The target is a MaoC-like domain-containing protein from Bacteria.

Target sequence: MIAQNRSYENIEVGEEASFSHVIGDSEVAAFAVLTGDCNPLHMDPEYAAATQFGGRIAHGMLVASYFSTLIGMYLPGRRAVILSQEVRYAKPVRPGERITFKGRVRRKTESLRLLDMDTNAVNEAGDEVIRGRSQVMVLP

Starting binder, the first template: GLMSRSSLESFMRFLRKAAKASTSEDMRENLARYVASRLSDYSDAPLQRAKQNLMDSVDDEDAFSAAADEILDLLEAL

This is the structural model for those sequences.
Amino acid sequence: MIAQNRSYENIEVGEEASFSHVIGDSEVAAFAVLTGDCNPLHMDPEYAAATQFGGRIAHGMLVASYFSTLIGMYLPGRRAVILSQEVRYAKPVRPGERITFKGRVRRKTESLRLLDMDTNAVNEAGDEVIRGRSQVMVLP
Amino acid sequence: GLMSRSSLESFMRFLRKAAKASTSEDMRENLARYVASRLSDYSDAPLQRAKQNLMDSVDDEDAFSAAADEILDLLEAL
Repeated sequence: MIAQNRSYENIEVGEEASFSHVIGDSEVAAFAVLTGDCNPLHMDPEYAAATQFGGRIAHGMLVASYFSTLIGMYLPGRRAVILSQEVRYAKPVRPGERITFKGRVRRKTESLRLLDMDTNAVNEAGDEVIRGRSQVMVLP
Repeated sequence: GLMSRSSLESFMRFLRKAAKASTSEDMRENLARYVASRLSDYSDAPLQRAKQNLMDSVDDEDAFSAAADEILDLLEAL
């Protein structure tokens, strides 16, 4: 996939982007070795079954990492520089779940070439699993 | 402690996927440390040698993959 090439000037307040992705067990494994986060909540079904979650869950930060794809590939795409990102983990994501990542331009600050974006991630049942916000600068 | 059957099966599936994903020396080191920790209570001498081979091969992707396969074969035989 090639990143979108949106100029700051042609992006409108209220503009939206989304994409869906399956959070696979192979990705959980890759994230664990990439970051070193091998917590038994993500790795050990016996340990995870004894928790309030009743089974293994994906790393919240792995799931949230797809907001980088949303912003860097879809809106605004290749000119994006993420300056800040807030995320709130509302529900666990299990390996194998399909998640839809969404973003909407809430506000522009022209003097800074800045987008304030509302972001969220939802599961197939429509439940919000992550709520977030990002400040994104759009390069010339 | 020794893993339950379900945890061992999950660990083996993880090791297969993680070995393929470990494309840098740092990733192989993270994996090797985790494997050594998970298998720390196993006293089987061939398994201990395979654990050591894994740790000793983090700088060689092919040797690392072979050591991971050996661990998997030994665990399956248990």

Every structure and every binding outcome described here is computed, not measured, so each one is a prediction, and whether any design really binds is unknown.

The first design makes two swaps on the binder's second helix: phenylalanine in place of Leu31 and lysine in place of Tyr34. The pair is expected to weaken the complex with the target, so the template stays as it is. In the template, Leu31 rests against the target's Val33, and Tyr34 covers the target's Cys38 and Met43. The model does not settle on a reliable pose for the variant, so its new contacts are unknown. Lysine's charge probably suits Cys38 and Met43 less well than tyrosine's ring, but the two swaps cannot be told apart.

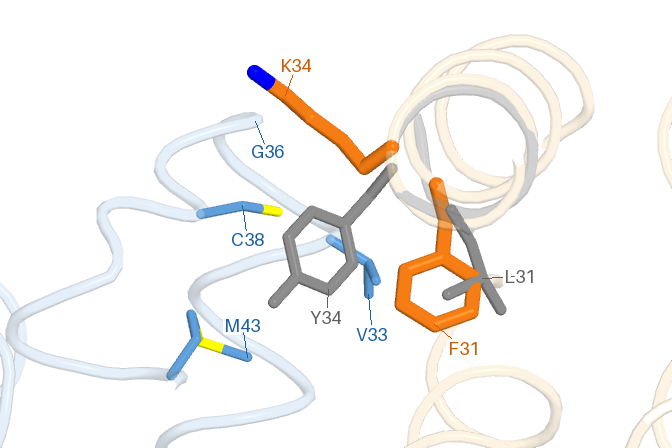
Phenylalanine in place of Leu31 and lysine in place of Tyr34, laid onto the earlier design's pose, with the old side chains gray, the new ones orange and the target's Val33, Gly36, Cys38 and Met43 blue. These views use one predicted model apiece and draw its polar contacts as dashes; the text counts only contacts that most of the models share.

The next design places lysine in place of Arg13, on the first helix. The predicted affinity of the Lys13 variant, set against the template, comes out about even, and the swap is not kept. Neither side chain holds a steady contact with the target here. Both are also positively charged, so little changes in character.

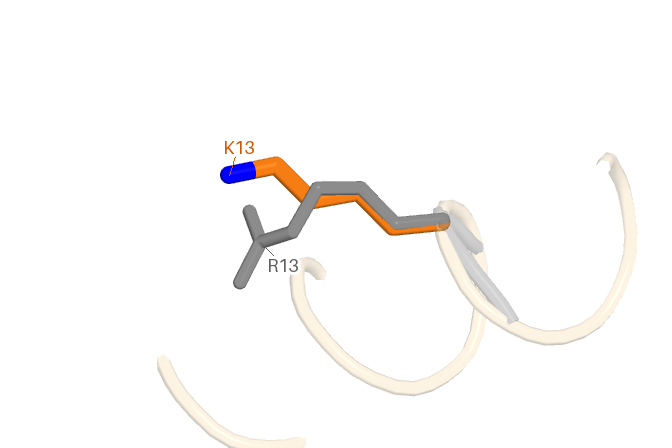
Lysine in place of Arg13, with no target residue close enough to be drawn.

Now glutamate goes in place of Asn30 and leucine in place of Tyr34, both on the second helix. A binder with Glu30 and Leu34 is predicted to be a weaker hit than the template, which carries on unchanged. The side chain of Asn30 hydrogen-bonds to the backbone of the target's Val33 and also sits against Val33 and Gly36, while Tyr34 covers Cys38 and Met43. The variant's pose is again too uncertain to show what replaces these contacts. Losing asparagine's neutral, polar group may matter, though the leucine could equally be to blame.

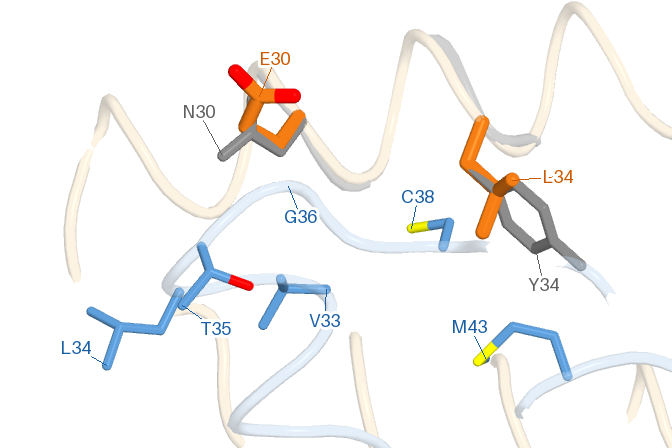
Glutamate in place of Asn30 and leucine in place of Tyr34, laid onto the earlier design's pose, near the target's Val33, Leu34, Thr35, Gly36, Cys38 and Met43.

Three swaps come together next: tyrosine in place of Ser10 on the first helix, with glutamine in place of Asp26 and alanine in place of Ser37 on the second. The trio appears to improve binding to the target by a large margin in the predictions, and all three swaps enter the template. Ser10 touches only the target's Pro45. Tyr10 reaches Met43, Pro45 and Arg56, and hydrogen-bonds to Arg56. Positions 26 and 37 have no steady contact before or after, and Lys17 loses its salt bridge with the target's Asp25. The larger, aromatic yet polar tyrosine is the likeliest source of the gain, but this design does not isolate it.

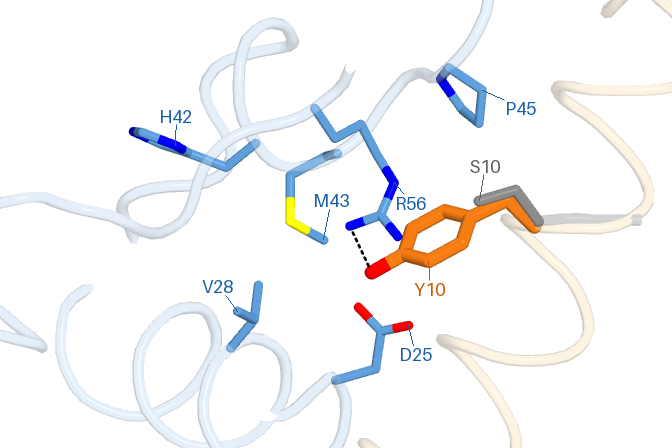
Tyrosine in place of Ser10, near the target's Asp25, Val28, His42, Met43, Pro45 and Arg56.

From this new template, serine goes in place of Tyr10 and lysine in place of Met12, both on the first helix. The double swap, compared with the template, is predicted to reduce affinity for the target, and neither change is kept. Ser10 still touches Pro45, and its side chain hydrogen-bonds to the backbone of Met43, but the contacts with Arg56 are gone. Residue 12 has no steady contact in either form. Serine is probably too small to replace what tyrosine offers, though Lys12 may contribute.

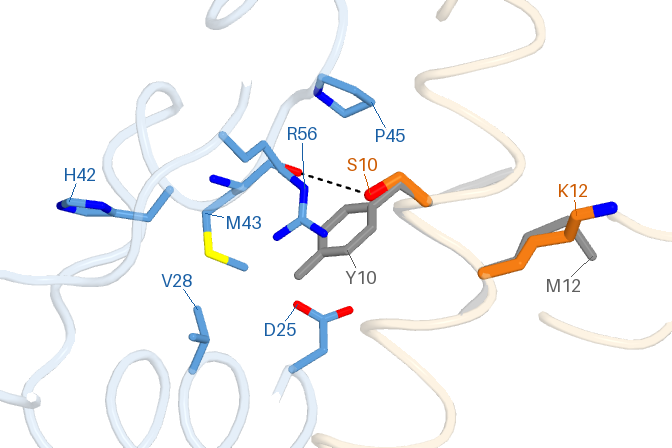
Serine in place of Tyr10 and lysine in place of Met12, near the target's Asp25, Val28, His42, Met43, Pro45 and Arg56.

The following design turns to the third helix, with valine in place of Lys51. It is through this swap alone that the binder is modified, and its predicted affinity for the target holds roughly steady, so the template keeps Lys51. Neither residue has a steady contact with the target. A position this far from the interface can probably exchange a charged side chain for a greasy one at little cost to binding.

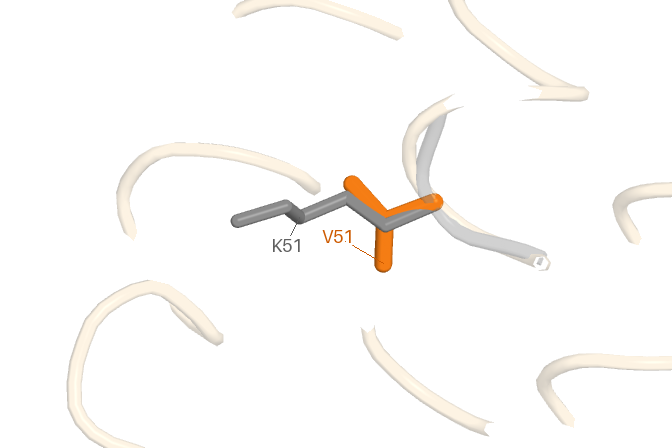
Valine in place of Lys51, with no target residue close enough to be drawn.

Three swaps now fall along the first helix: glutamate in place of Ser7, aspartate in place of Tyr10 and glutamate in place of Phe14. Together they are expected to weaken the complex with the target severely, and none is kept. Ser7 hydrogen-bonds to the target's Asp44, Tyr10 contacts Met43, Pro45 and Arg56, and Phe14 lies against Ala29 and Met43. No reliable pose emerges for the variant. Three new negative charges probably suit a surface that already carries Asp44 and greasy residues poorly, but the share of each swap is unknown.

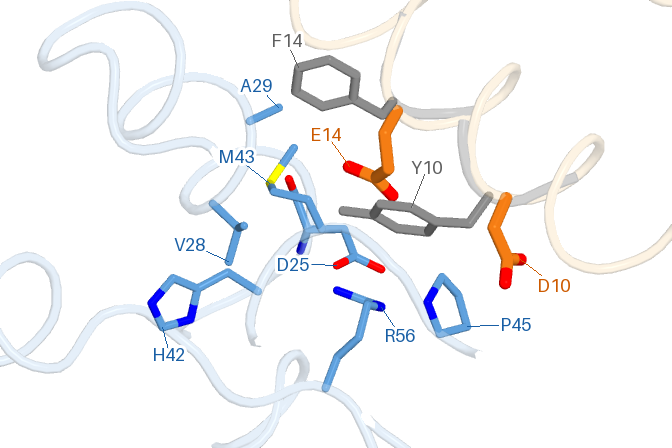
Aspartate in place of Tyr10 and glutamate in place of Phe14, laid onto the earlier design's pose, near the target's Asp25, Val28, Ala29, His42, Met43, Pro45 and Arg56.

Lysine in place of Arg13 returns, this time joined by leucine in place of Lys17, one turn further along the first helix. The predicted affinity of the Lys13 and Leu17 variant, set against the template, comes out ahead, and both swaps are carried forward. Lys13 now forms a salt bridge with the target's Asp25, where Arg13 had no steady contact. Leu17 keeps the contacts Lys17 had with Asp25 and Ser26, and Tyr10 gains a hydrogen bond to Asp25. The new charge pairing may explain the gain. Lys13 alone made no clear difference in the starting design, so the benefit may depend on Leu17 or on the changed template.

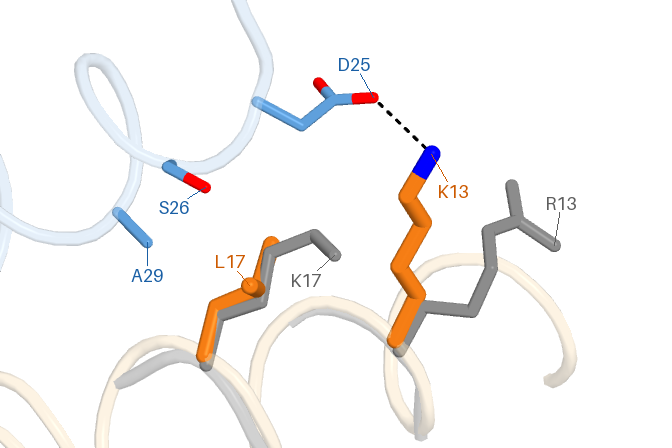
Lysine in place of Arg13 and leucine in place of Lys17, near the target's Asp25, Ser26 and Ala29.

In the loop after the first helix, tyrosine goes in place of Ser22. A binder with Tyr22 is predicted to be a much weaker hit than the template, so Ser22 remains. Serine only grazes the target's Val33, and tyrosine does no more, while Phe14 gains a contact with the same valine. The modelled contacts therefore do not explain the drop. Tyrosine's bulk may be awkward in this spot, but that is a guess from size alone.

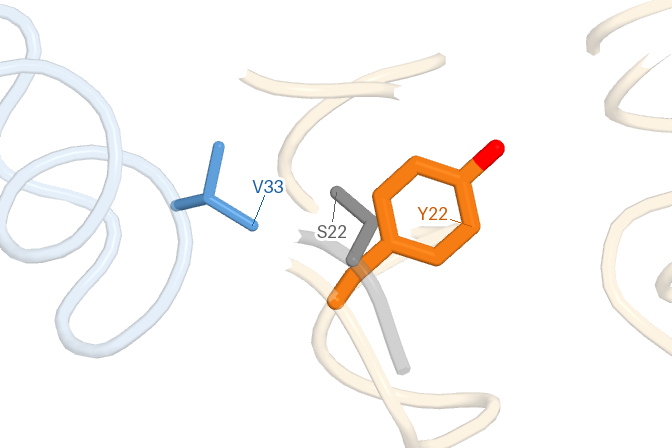
Tyrosine in place of Ser22, near the target's Val33.

Three scattered swaps follow: lysine in place of Ser6 on the first helix, alanine in place of Ser22 in the loop and glutamine in place of Ala77 on the fourth helix. The set appears to have almost no effect on predicted binding to the target, and the template is unchanged. Ser6 lightly meets the target's Pro45 and Glu46, while Lys6 rests more firmly on Pro45. Ala22 loses the faint touch on Val33, and residue 77 has no steady contact. These are edge positions, which probably have little to lose or gain.

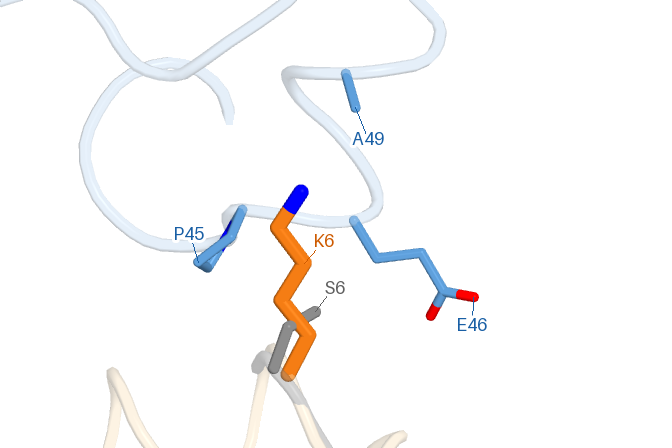
Lysine in place of Ser6, near the target's Pro45, Glu46 and Ala49.

Alanine in place of Ser22 is then made by itself. This swap, compared with the template, is predicted to preserve affinity for the target, near enough, and Ser22 stays. Both residues only graze the target's Val33. Since both are small, the loop probably accepts either one, whether or not it carries a hydroxyl group.

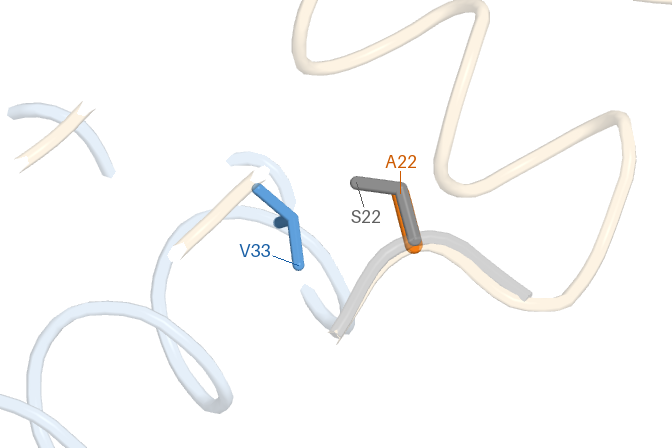
Alanine in place of Ser22, near the target's Val33.

On the second helix, valine goes in place of Met27. It is through this single swap that the binder is modified, and its predicted affinity for the target falls sharply, so Met27 is retained. Methionine and valine both contact the target's Val33 and Leu34, and Phe14 even gains a contact with Val33. The list of contacts does not account for the loss. Valine is shorter, so it may fill the same space less completely.

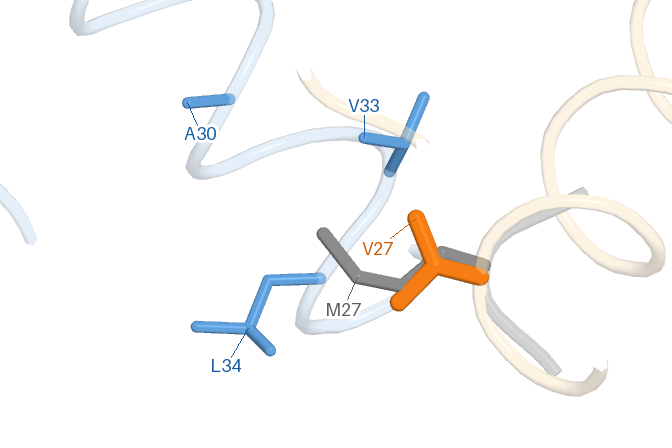
Valine in place of Met27, near the target's Ala30, Val33 and Leu34.

Glycine in place of Tyr10 is the next design, again a single swap. It is expected to weaken the complex with the target greatly, and the template keeps its tyrosine. Tyr10 hydrogen-bonds to the target's Asp25 and Arg56 and also lies against Met43 and Pro45. Gly10 keeps only a light touch on Pro45, and Tyr34 loses its contact with Met43. Glycine has no side chain to make such contacts, which is the likely reason for the fall.

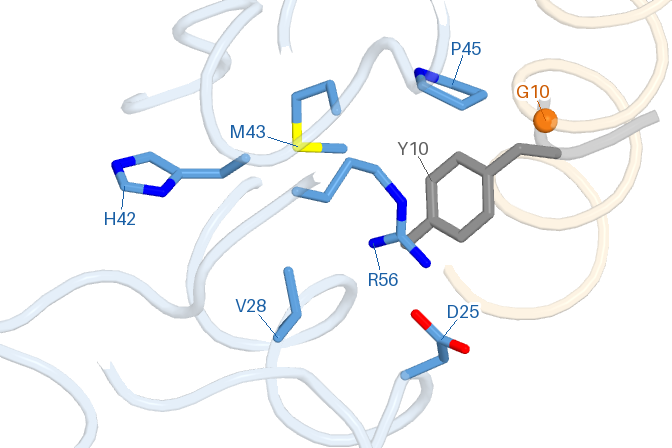
Glycine in place of Tyr10, near the target's Asp25, Val28, His42, Met43, Pro45 and Arg56.

Proline now goes in place of Ser6, near the start of the first helix. The predicted affinity of the Pro6 variant, set against the template, comes out about even, and Ser6 stays. Serine lightly meets the target's Pro45 and Glu46, and proline keeps only the faint touch on Pro45. So slight a contact probably matters little.

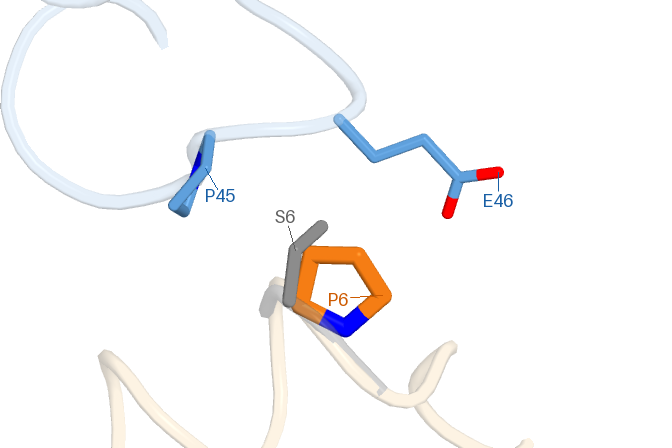
Proline in place of Ser6, near the target's Pro45 and Glu46.

Two greasy positions change at once: tryptophan goes in place of Phe14 and arginine in place of Met27. A binder with Trp14 and Arg27 is predicted to be a much weaker hit than the template, and neither swap is kept. Phe14 sits against the target's Ala29 and Met43, and Met27 against Val33 and Leu34. The variant has no reliable pose. Arginine's charge is probably a poor match for Val33 and Leu34, but the tryptophan's part remains unknown.

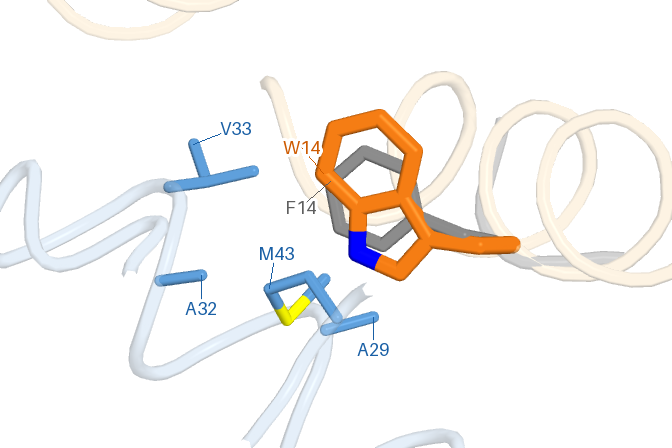
Tryptophan in place of Phe14, near the target's Ala29, Ala32, Val33 and Met43.

Back on the first helix, glycine goes in place of Ala18. This swap appears to improve predicted binding to the target, and Gly18 joins the template. Both residues only graze the target's Ala29 and Val33. Around them, Phe14 gains a contact with Val33, while Leu17 loses Ser26 and Tyr34 loses Met43. This mixed picture does not explain the gain, and the same Phe14 contact also appeared with Tyr22 and with Val27, both predicted to be far weaker. Glycine's smaller size may ease the fit.

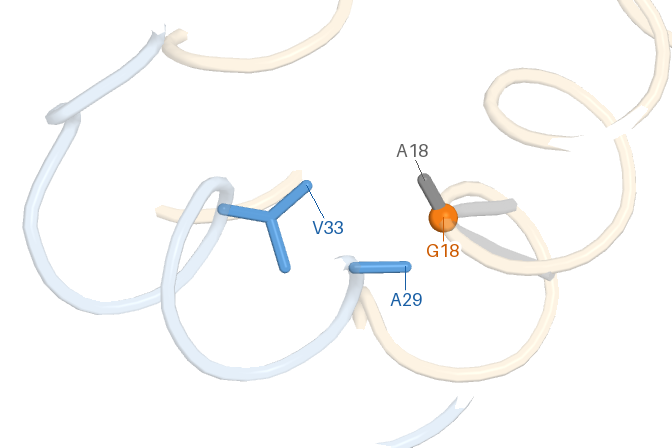
Glycine in place of Ala18, near the target's Ala29 and Val33.

Lysine in place of Ser6 is now tried alone on the updated template. The swap, compared with the template, is predicted to preserve affinity for the target, give or take a little, and it is not adopted. Lys6 rests on the target's Pro45, where Ser6 only lightly met Pro45 and Glu46. The extra contact seems to add little, perhaps because it lies at the edge.

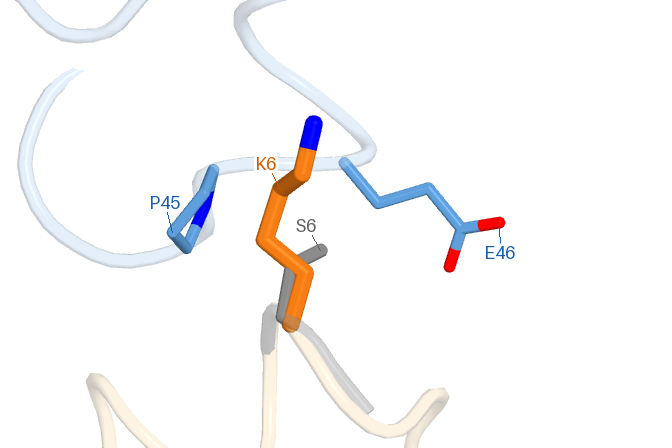
Lysine in place of Ser6, near the target's Pro45 and Glu46.

Another pair follows: alanine in place of Leu17 on the first helix and aspartate in place of Ser22 in the loop. It is through these two swaps that the binder is modified, and its predicted affinity for the target falls by a wide margin, so both are dropped. Ala17 loses Leu17's contact with the target's Asp25, and Asp22 loses the faint touch on Val33. Tyr10 and Lys13 also lie less closely against Asp25, and Ala21 loses Ala30. Alanine is probably too small to fill leucine's place, but the new charge at 22 may share the blame.

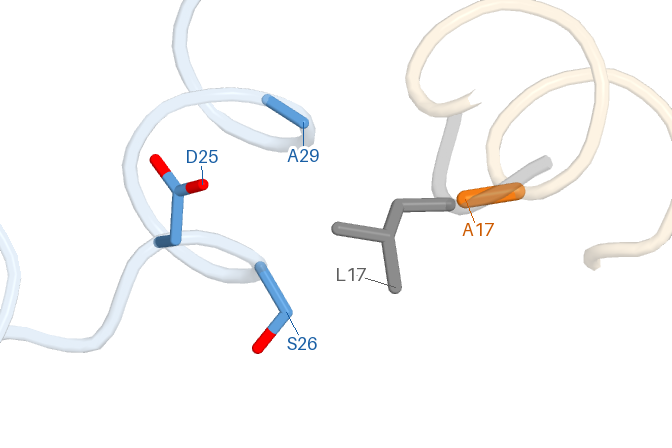
Alanine in place of Leu17, near the target's Asp25, Ser26 and Ala29.

The run ends here, and the best design is the template that gained Gly18. It differs from the starting binder by Tyr10, Lys13, Leu17, Gly18, Gln26 and Ala37, and its predicted affinity is far better than the starting binder's.

Best design: GLMSRSSLEYFMKFLRLGAKASTSEQMRENLARYVAARLSDYSDAPLQRAKQNLMDSVDDEDAFSAAADEILDLLEAL

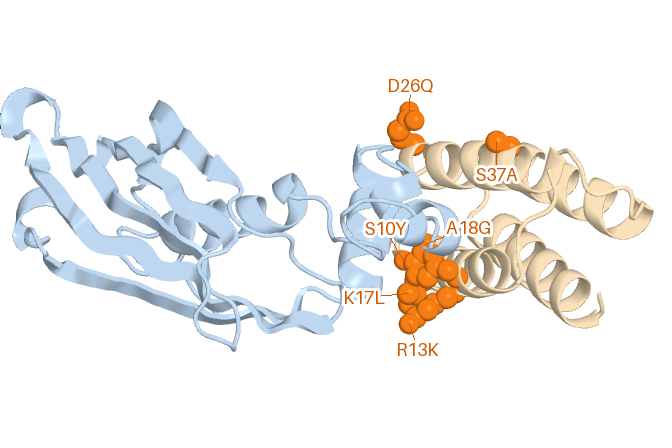
The whole final complex, with the target pale blue, the binder pale orange and the side chains that differ from the starting binder shown as orange spheres.

What the predictions favor, for this target, is a first helix that pairs polar reach with greasy contact. Position 10 is the clearest case: it wants tyrosine, which meets the target's Asp25, Met43, Pro45 and Arg56. Glycine alone is predicted to cost a great deal there, and serine and aspartate also fare worse, though alongside other swaps. Lysine at 13 and leucine at 17 are favored as a pair beside Asp25, with the credit between them unsettled. Glycine at 18 is modestly favored over alanine, for reasons the contacts leave open.

The target's Ala29, Val33, Leu34 and Met43 call for greasy side chains. Methionine at 27 is best left alone, since even valine is predicted to be much worse. Phenylalanine at 14, leucine at 31 and tyrosine at 34 look worth keeping, as does asparagine at 30, which bonds to the backbone of Val33. These four were changed only in combination, so the evidence for each is weaker.

The target's acidic residues favor hydrogen-bonding or positively charged partners. In the final model, Ser7 and Arg38 meet Asp44, and Ser4 meets Glu46, but 4 and 38 were never varied and 7 only in a group. Adding acids along the first helix is best avoided. The loop at 22 should stay small, as serine or alanine, and not become tyrosine. Positions 6 and 51 tolerate the changes tried, so they offer freedom for other goals but little predicted gain in binding.